# Swaps in a minibinder for a pyridoxamine 5'-phosphate oxidase domain protein

The target is a pyridoxamine 5'-phosphate oxidase N-terminal domain-containing protein.

Target sequence: MVMALPQSVKKILQDKTYGHVVTRNADGTPQVTMVWMDVEGDEVLFNTAEGRLKPKNLRRDPRVIVSVQDRNDPQSHMVLHGKASVTEAGADQHIDKLAKRFLGADKYPFRRPGEKRLIVRIKVDRIGGYGPKMQPWT

Starting binder sequence: NLTSKEYAEILKKNAEAAIKTGDPILMALAAALQDMEEDPNEPLTIEEQKKFIKEFAKAFKKYKASQ

Every structure and effect described here is a computed prediction, and none comes from measurement.

## Lysine in place of Glu42

Q: What happens with lysine in place of Glu42, in the loop between the binder's second and third helices?

A: The swap is predicted to impair binding. Glu42 makes a salt bridge and a backbone hydrogen bond with target Arg112, whereas the mutant cannot be placed reliably on the target. A positive side chain here may be repelled by that arginine. The starting design remains the current lead.

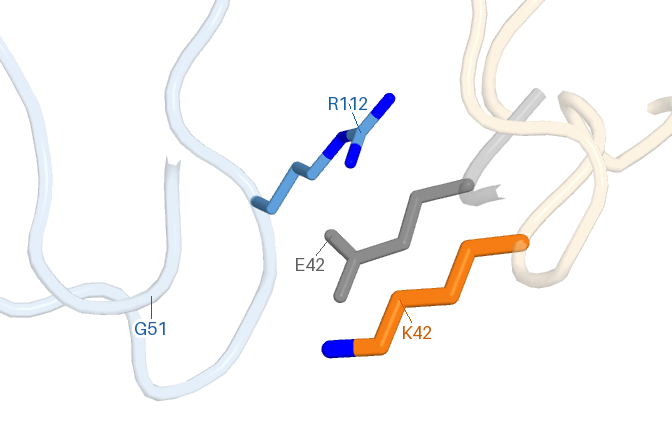
Lysine (orange) in place of binder Glu42 (gray), overlaid on the earlier pose, with target Gly51 and Arg112 in blue. These views use one predicted model apiece and draw its polar contacts as dashes; the text counts only contacts that most of the models share.

## Tyrosine in place of Asp35

Q: How does the binder fare with tyrosine in place of Asp35, on its second helix?

A: It is expected to be a weaker binder. Asp35 pairs its charge with target Arg52 and Lys54 and makes a backbone hydrogen bond to Arg52. With tyrosine, no dependable arrangement of the complex emerges, perhaps because the ring is too bulky for this polar site.

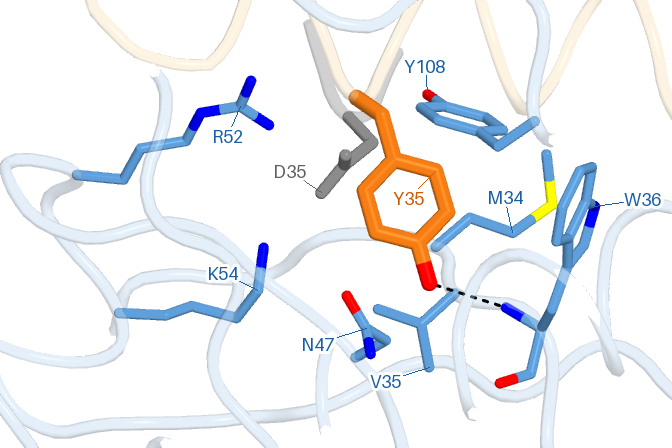
Tyrosine in place of binder Asp35, among target residues including Trp36, Arg52 and Lys54.

## Tyrosine in place of Phe52

Q: What does tyrosine in place of Phe52 do on the binder's third helix?

A: Predicted binding stays about the same. Either ring rests against target Phe110, and binder Pro43 picks up a backbone hydrogen bond to target Arg112. The added hydroxyl seems tolerable in this design, but the swap is not kept.

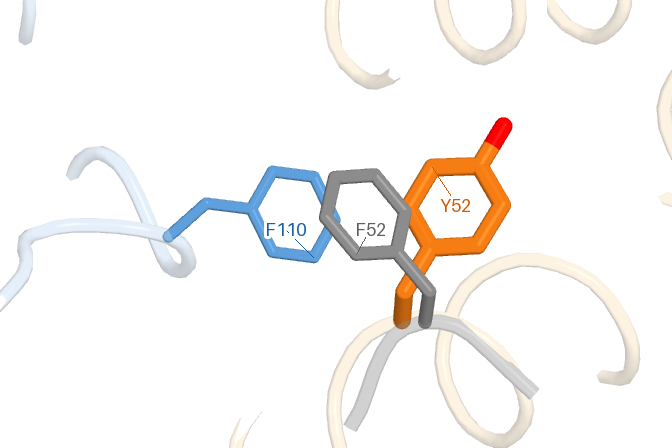
Tyrosine in place of binder Phe52, beside target Phe110.

## Glutamine in place of Asp35

Q: What if the second helix carries glutamine in place of Asp35?

A: The mutant is expected to bind about as well as the current lead, which is retained. Glutamine gives up the salt bridges to target Arg52 and Lys54 and leans on target Val35 instead. This suggests that the negative charge is dispensable here, and that tyrosine's difficulty has more to do with size or shape.

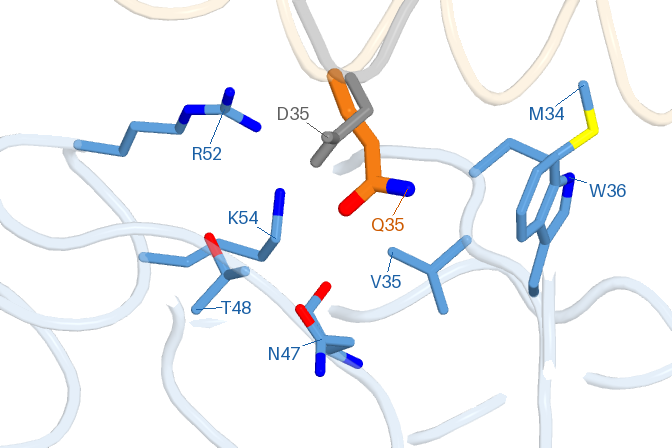
Glutamine in place of binder Asp35, with target residues including Val35, Arg52 and Lys54.

## Tryptophan in place of Ala32

Q: What follows from tryptophan in place of Ala32, midway along the binder's second helix?

A: The result is a predicted loss. Alanine's methyl group sits against target Phe110, while the mutant has no trustworthy bound position. An aromatic neighbor might seem to invite another ring, but there is probably too little room for one.

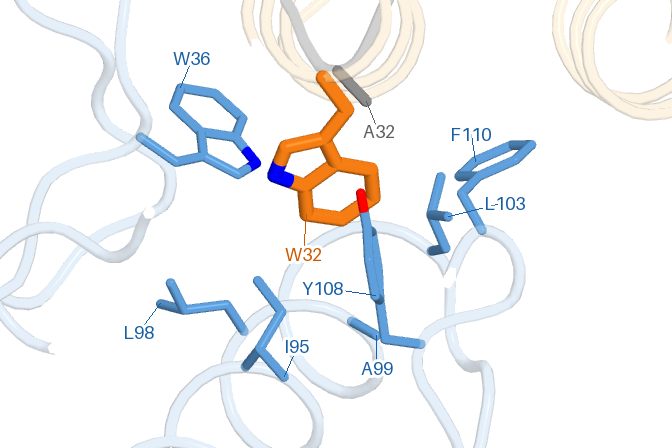
Tryptophan in place of binder Ala32, with target residues including Trp36, Leu103, Tyr108 and Phe110.

## Phenylalanine in place of Ala32

Q: And with a single ring, phenylalanine in place of Ala32?

A: This mutant is predicted to bind far worse. Alanine's contact with target Phe110 again gives way to an uncertain complex. Taken together, the two aromatic swaps suggest that the helix approaches the target closely here and needs a small side chain. Alanine stays.

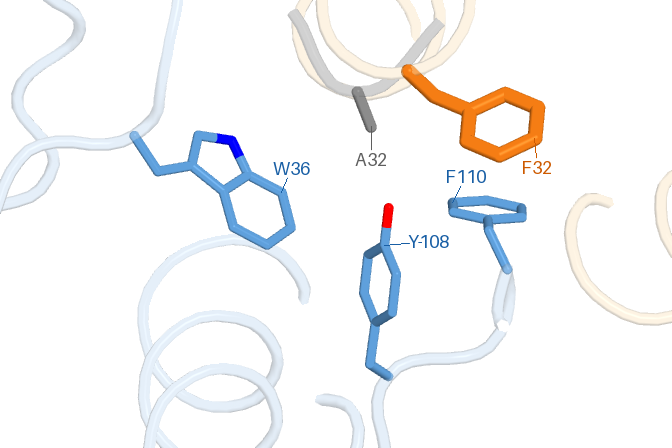
Phenylalanine in place of binder Ala32, near target Trp36, Tyr108 and Phe110.

## Threonine in place of Lys51

Q: What is the effect of threonine in place of Lys51, on the binder's third helix?

A: Little change in binding is predicted. Lysine lies against target Pro109 and Phe110 and hydrogen-bonds to the Pro109 backbone, while the shorter threonine keeps only the Phe110 contact. Binder Glu38 also loses its hydrogen bond to target Gln31 and its packing against Leu53. These particular contacts appear expendable, though the current lead keeps its lysine.

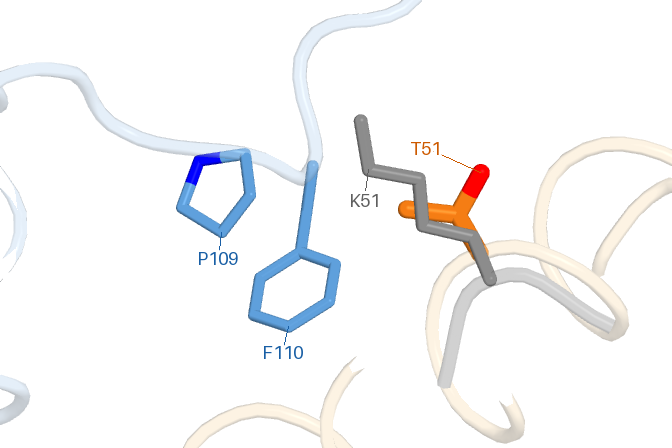
Threonine in place of binder Lys51, beside target Pro109 and Phe110.

## Serine in place of Pro24

Q: How does serine in place of Pro24 affect the binder, near the start of its second helix?

A: It is predicted to diminish binding. Pro24 makes a backbone hydrogen bond to target Tyr18, and with serine the binder's placement becomes unclear. Serine could offer the same backbone bond, so proline's value may lie in the way its ring stiffens this end of the helix.

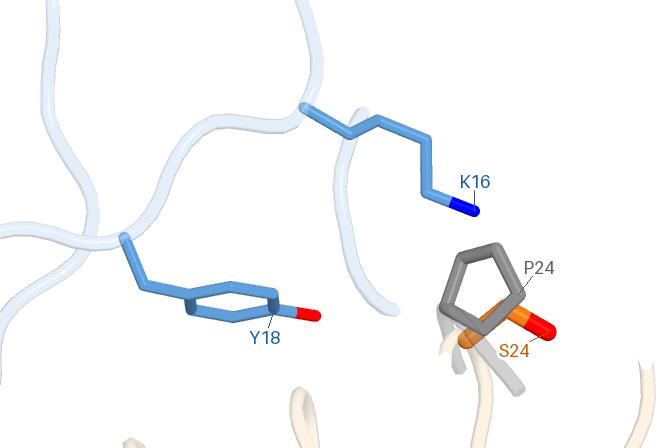
Serine in place of binder Pro24, near target Lys16 and Tyr18.

## Valine in place of Ala28

Q: What comes of valine in place of Ala28, a turn further along that helix?

A: A weaker binder is expected. Ala28 nestles among target Tyr18, Trp36 and Phe102, with backbone hydrogen bonds to the first two. The mutant yields no convincing complex. Valine's extra bulk plausibly holds the helix too far from these aromatic residues, and the swap is dropped.

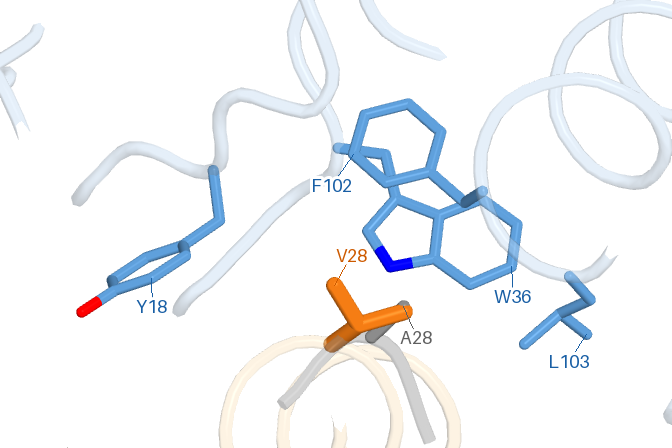
Valine in place of binder Ala28, among target Tyr18, Trp36, Phe102 and Leu103.

## Lysine in place of Asn41

Q: What happens with lysine in place of Asn41, in the loop after the binder's second helix?

A: The swap is predicted to boost binding greatly, and this mutant becomes the current lead. Neither residue has a lasting contact with the target. Elsewhere, binder Ala28 gains contact with target Leu103, binder Gln34 meets target Thr33, and binder Asp35 trades its salt bridge with target Lys54 for one with Arg117. The binder may settle a little differently, but the contacts do not clearly explain so large an effect.

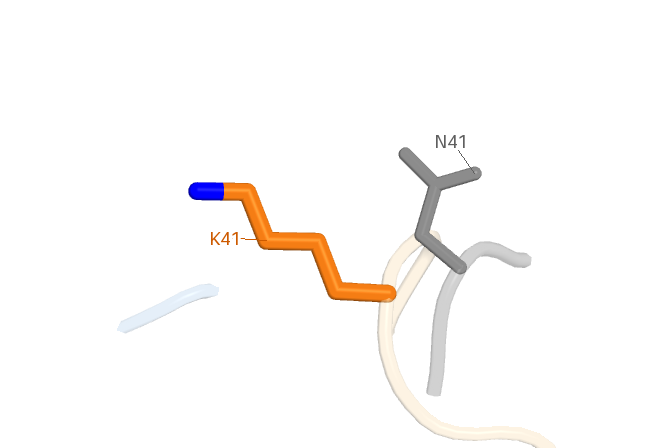
Lysine in place of binder Asn41, with the old binder overlaid on the new pose and no target residue near enough to draw.

## Asparagine in place of Glu42

Q: With Lys41 now next door in the binder's loop, what does asparagine in place of Glu42 do?

A: It brings a predicted gain and is carried forward with Lys41. Asparagine keeps the backbone hydrogen bond to target Arg112 but gives up the salt bridge. Given the earlier lysine mutant at position 42, a neutral polar residue may suit this loop better than either charge, although the contacts alone do not show why.

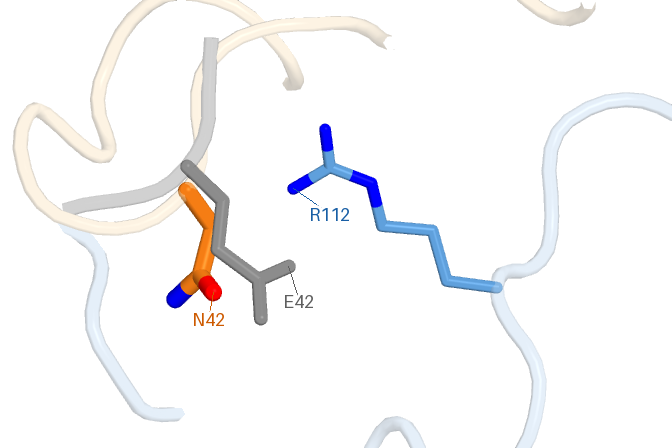
Asparagine in place of binder Glu42, beside target Arg112.

## Tyrosine in place of Phe52, alongside Lys41 and Asn42

Q: How does tyrosine in place of Phe52 fare now that the binder's loop has changed?

A: This time it is predicted to impair binding severely. The ring still meets target Phe110, and binder Asp35 even adds a hydrogen bond to target Thr48 and a salt bridge to Lys54, so the contacts leave the loss unexplained. A swap that is neutral in one design can be costly in a close relative. Phenylalanine stays.

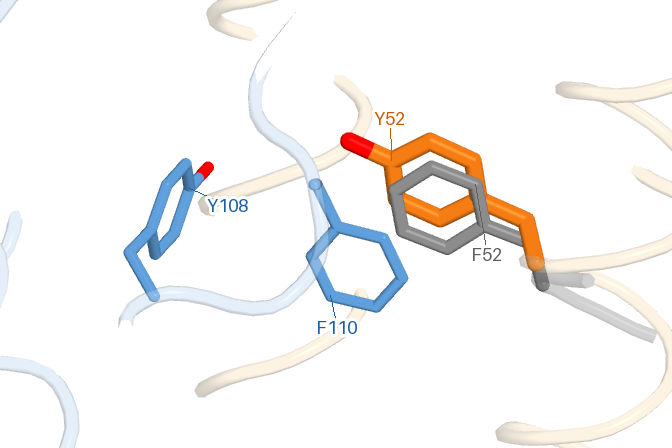
Tyrosine in place of binder Phe52, with target Tyr108 and Phe110.

## Isoleucine in place of Glu38

Q: What does isoleucine in place of Glu38 do at the far end of the binder's second helix?

A: The predicted loss is large. Glu38 hydrogen-bonds to target Gln31 and the backbone of Leu53 and Lys54, forms a salt bridge with Lys54, and lies along the stretch from Arg52 to Lys54. Isoleucine holds on to none of these, presumably because a hydrocarbon side chain cannot accept hydrogen bonds or pair with a charge. A regained salt bridge between binder Asp35 and target Lys54 does not compensate.

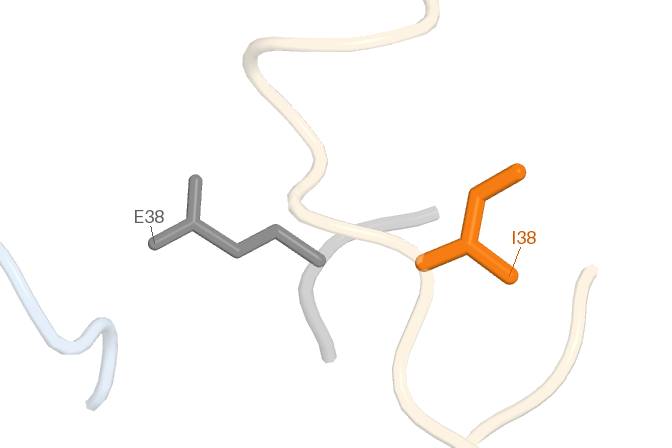
Isoleucine in place of binder Glu38, with the old binder overlaid on the new pose and no target residue within drawing range.

## Valine in place of Ala30

Q: What if the binder has valine in place of Ala30, also on the second helix?

A: Binding is predicted to be essentially unchanged. Alanine only grazes target Met34, whereas valine makes fuller contact, as does binder Gln34. Binder Asp39 gains a salt bridge with target Arg112, but binder Ala28 loses its packing against target Tyr18. These shifts may cancel out, and the swap is not adopted.

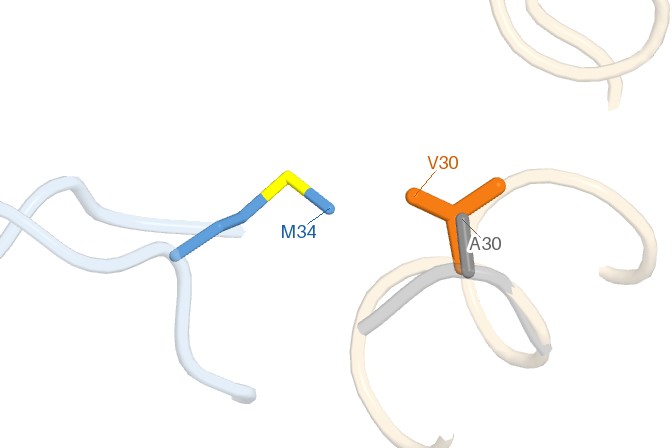
Valine in place of binder Ala30, next to target Met34.

## Leucine in place of Phe52

Q: What is the outcome with leucine in place of Phe52 on the third helix?

A: The mutant is predicted to bind worse than the current lead. Leucine is hydrophobic too, yet it does not sustain the contact with target Phe110, probably for want of phenylalanine's reach and flat face. Binder Gln34 gains packing against target Met34, while binder Ala28 no longer packs against target Tyr18.

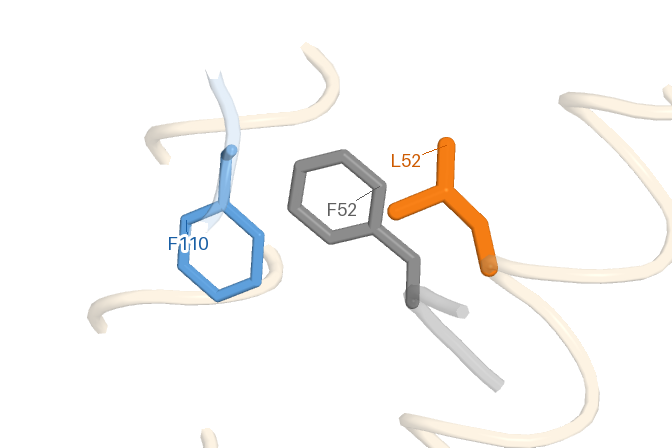
Leucine in place of binder Phe52, with target Phe110.

## Methionine in place of Ala28

Q: How does the second helix respond to methionine in place of Ala28?

A: A much weaker binder is expected. Methionine still touches target Trp36 and Phe102, but it loses alanine's backbone hydrogen bonds and its packing against Tyr18 and Leu103. The bond from binder Pro24 to target Tyr18 disappears too. As with valine, the likely cause is that a larger side chain, even a flexible one, pushes the helix backbone away from its partners.

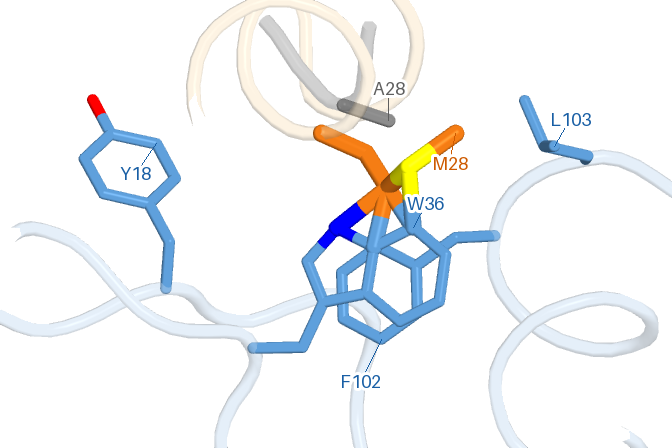
Methionine in place of binder Ala28, among target Tyr18, Trp36, Phe102 and Leu103.

## Tryptophan in place of Glu38

Q: What results from tryptophan in place of Glu38 on the same helix?

A: It is predicted to diminish binding sharply. Glutamate's polar network is reduced to a ring resting on target Gln31, and binder Asp35 switches a salt bridge from target Arg117 to Lys54. Together with the isoleucine mutant, this suggests that hydrophobic bulk cannot stand in for the carboxylate. Glu38 is retained.

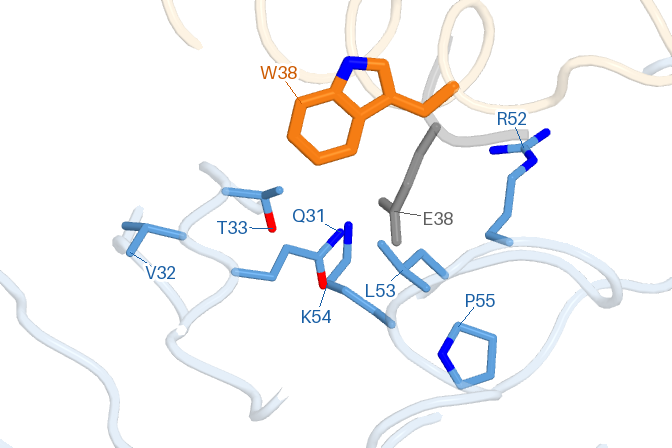
Tryptophan in place of binder Glu38, with target residues including Gln31, Arg52, Leu53 and Lys54.

## Alanine in place of Met36

Q: What happens with alanine in place of Met36, late in the binder's second helix?

A: The swap is predicted to improve binding and joins Lys41 and Asn42 in the current lead. Methionine presses against target Phe110 and Arg112, whereas alanine only brushes Arg52 and Arg112. Binder Leu44 now comes to rest on target Arg112, so trimming the side chain may let the binder's loop fit more closely around that arginine.

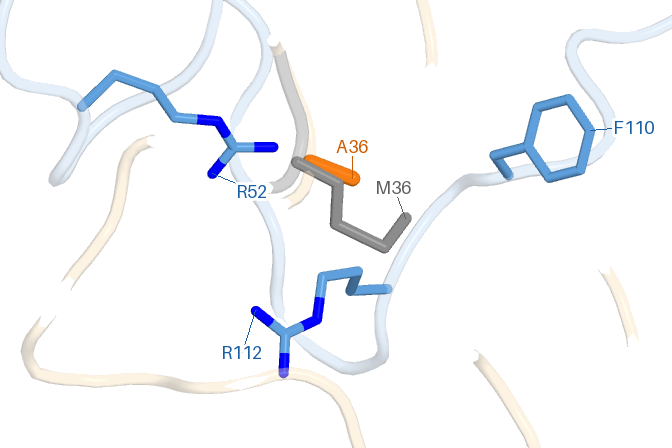
Alanine in place of binder Met36, near target Arg52, Phe110 and Arg112.

## Aspartate in place of Pro24

Q: What does aspartate in place of Pro24 do near the start of that helix?

A: The mutant is predicted to bind far worse and is set aside. Aspartate keeps the backbone hydrogen bond to target Tyr18 and adds salt bridges to target Lys16 and Arg71. Binder Ala31 also reaches target Tyr18, but binder Glu38 loses its backbone-to-backbone hydrogen bond with target Leu53. As the serine mutant hints, proline's shaping of the helix may matter more than any new polar contacts.

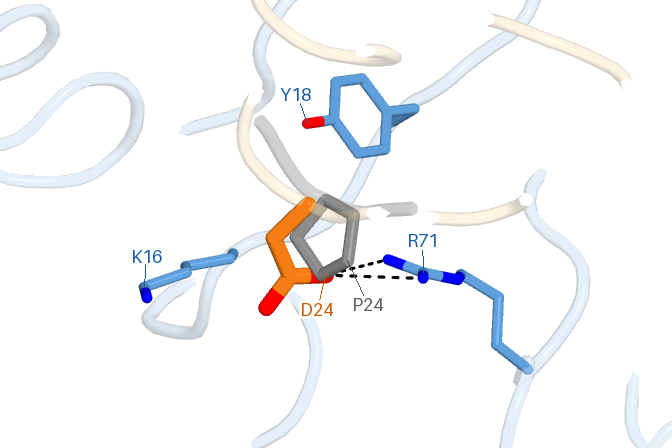
Aspartate in place of binder Pro24, with target Lys16, Tyr18 and Arg71.

## The resulting design

The best design overall has alanine in place of Met36, lysine in place of Asn41 and asparagine in place of Glu42. It is predicted to bind far better than the starting design, and its interface is modelled with confidence.

Final binder sequence: NLTSKEYAEILKKNAEAAIKTGDPILMALAAALQDAEEDPKNPLTIEEQKKFIKEFAKAFKKYKASQ

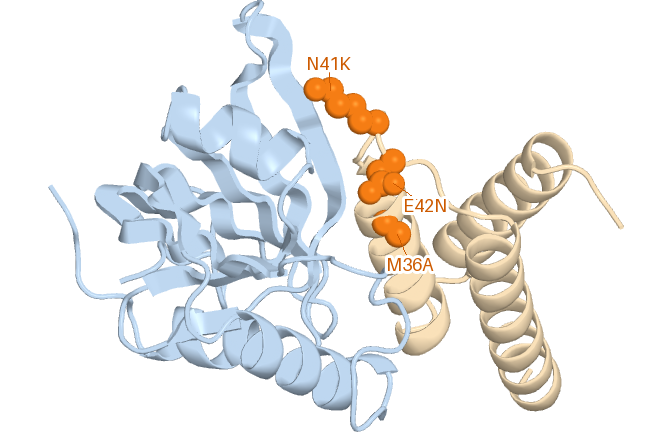
The whole final complex, with the target in pale blue, the binder in pale orange and the side chains that differ from the start as orange spheres.

## What this target wants from a binder

The predictions favor a second helix that lies close to the target, with small side chains facing its aromatic residues. Binder Ala28 fits against target Tyr18, Trp36 and Phe102, and binder Ala32 against target Tyr108 and Phe110, while the binder's hydrophobic Ile25, Met27 and Leu29 pack around them. Proline is preferred at position 24. At the other end, binder Glu38 supplies a carboxylate for target Gln31, Lys54 and the nearby backbone. Binder Asp35 pairs with target arginines, though glutamine does about as well in the starting design.

On the third helix, the predictions favor phenylalanine at position 52 against target Phe110, with more latitude at position 51. The predicted gains all arise in or near the binder's connecting loop, from a small residue at 36, a neutral polar one at 42 and a lysine at 41 that has no steady partner on the target.

The swaps to avoid in the binder, by these predictions, are larger residues at 28, aromatic rings at 32 or 35, hydrophobic replacements for Glu38, serine or aspartate at 24, lysine at 42, and leucine or tyrosine at 52 once the loop has changed.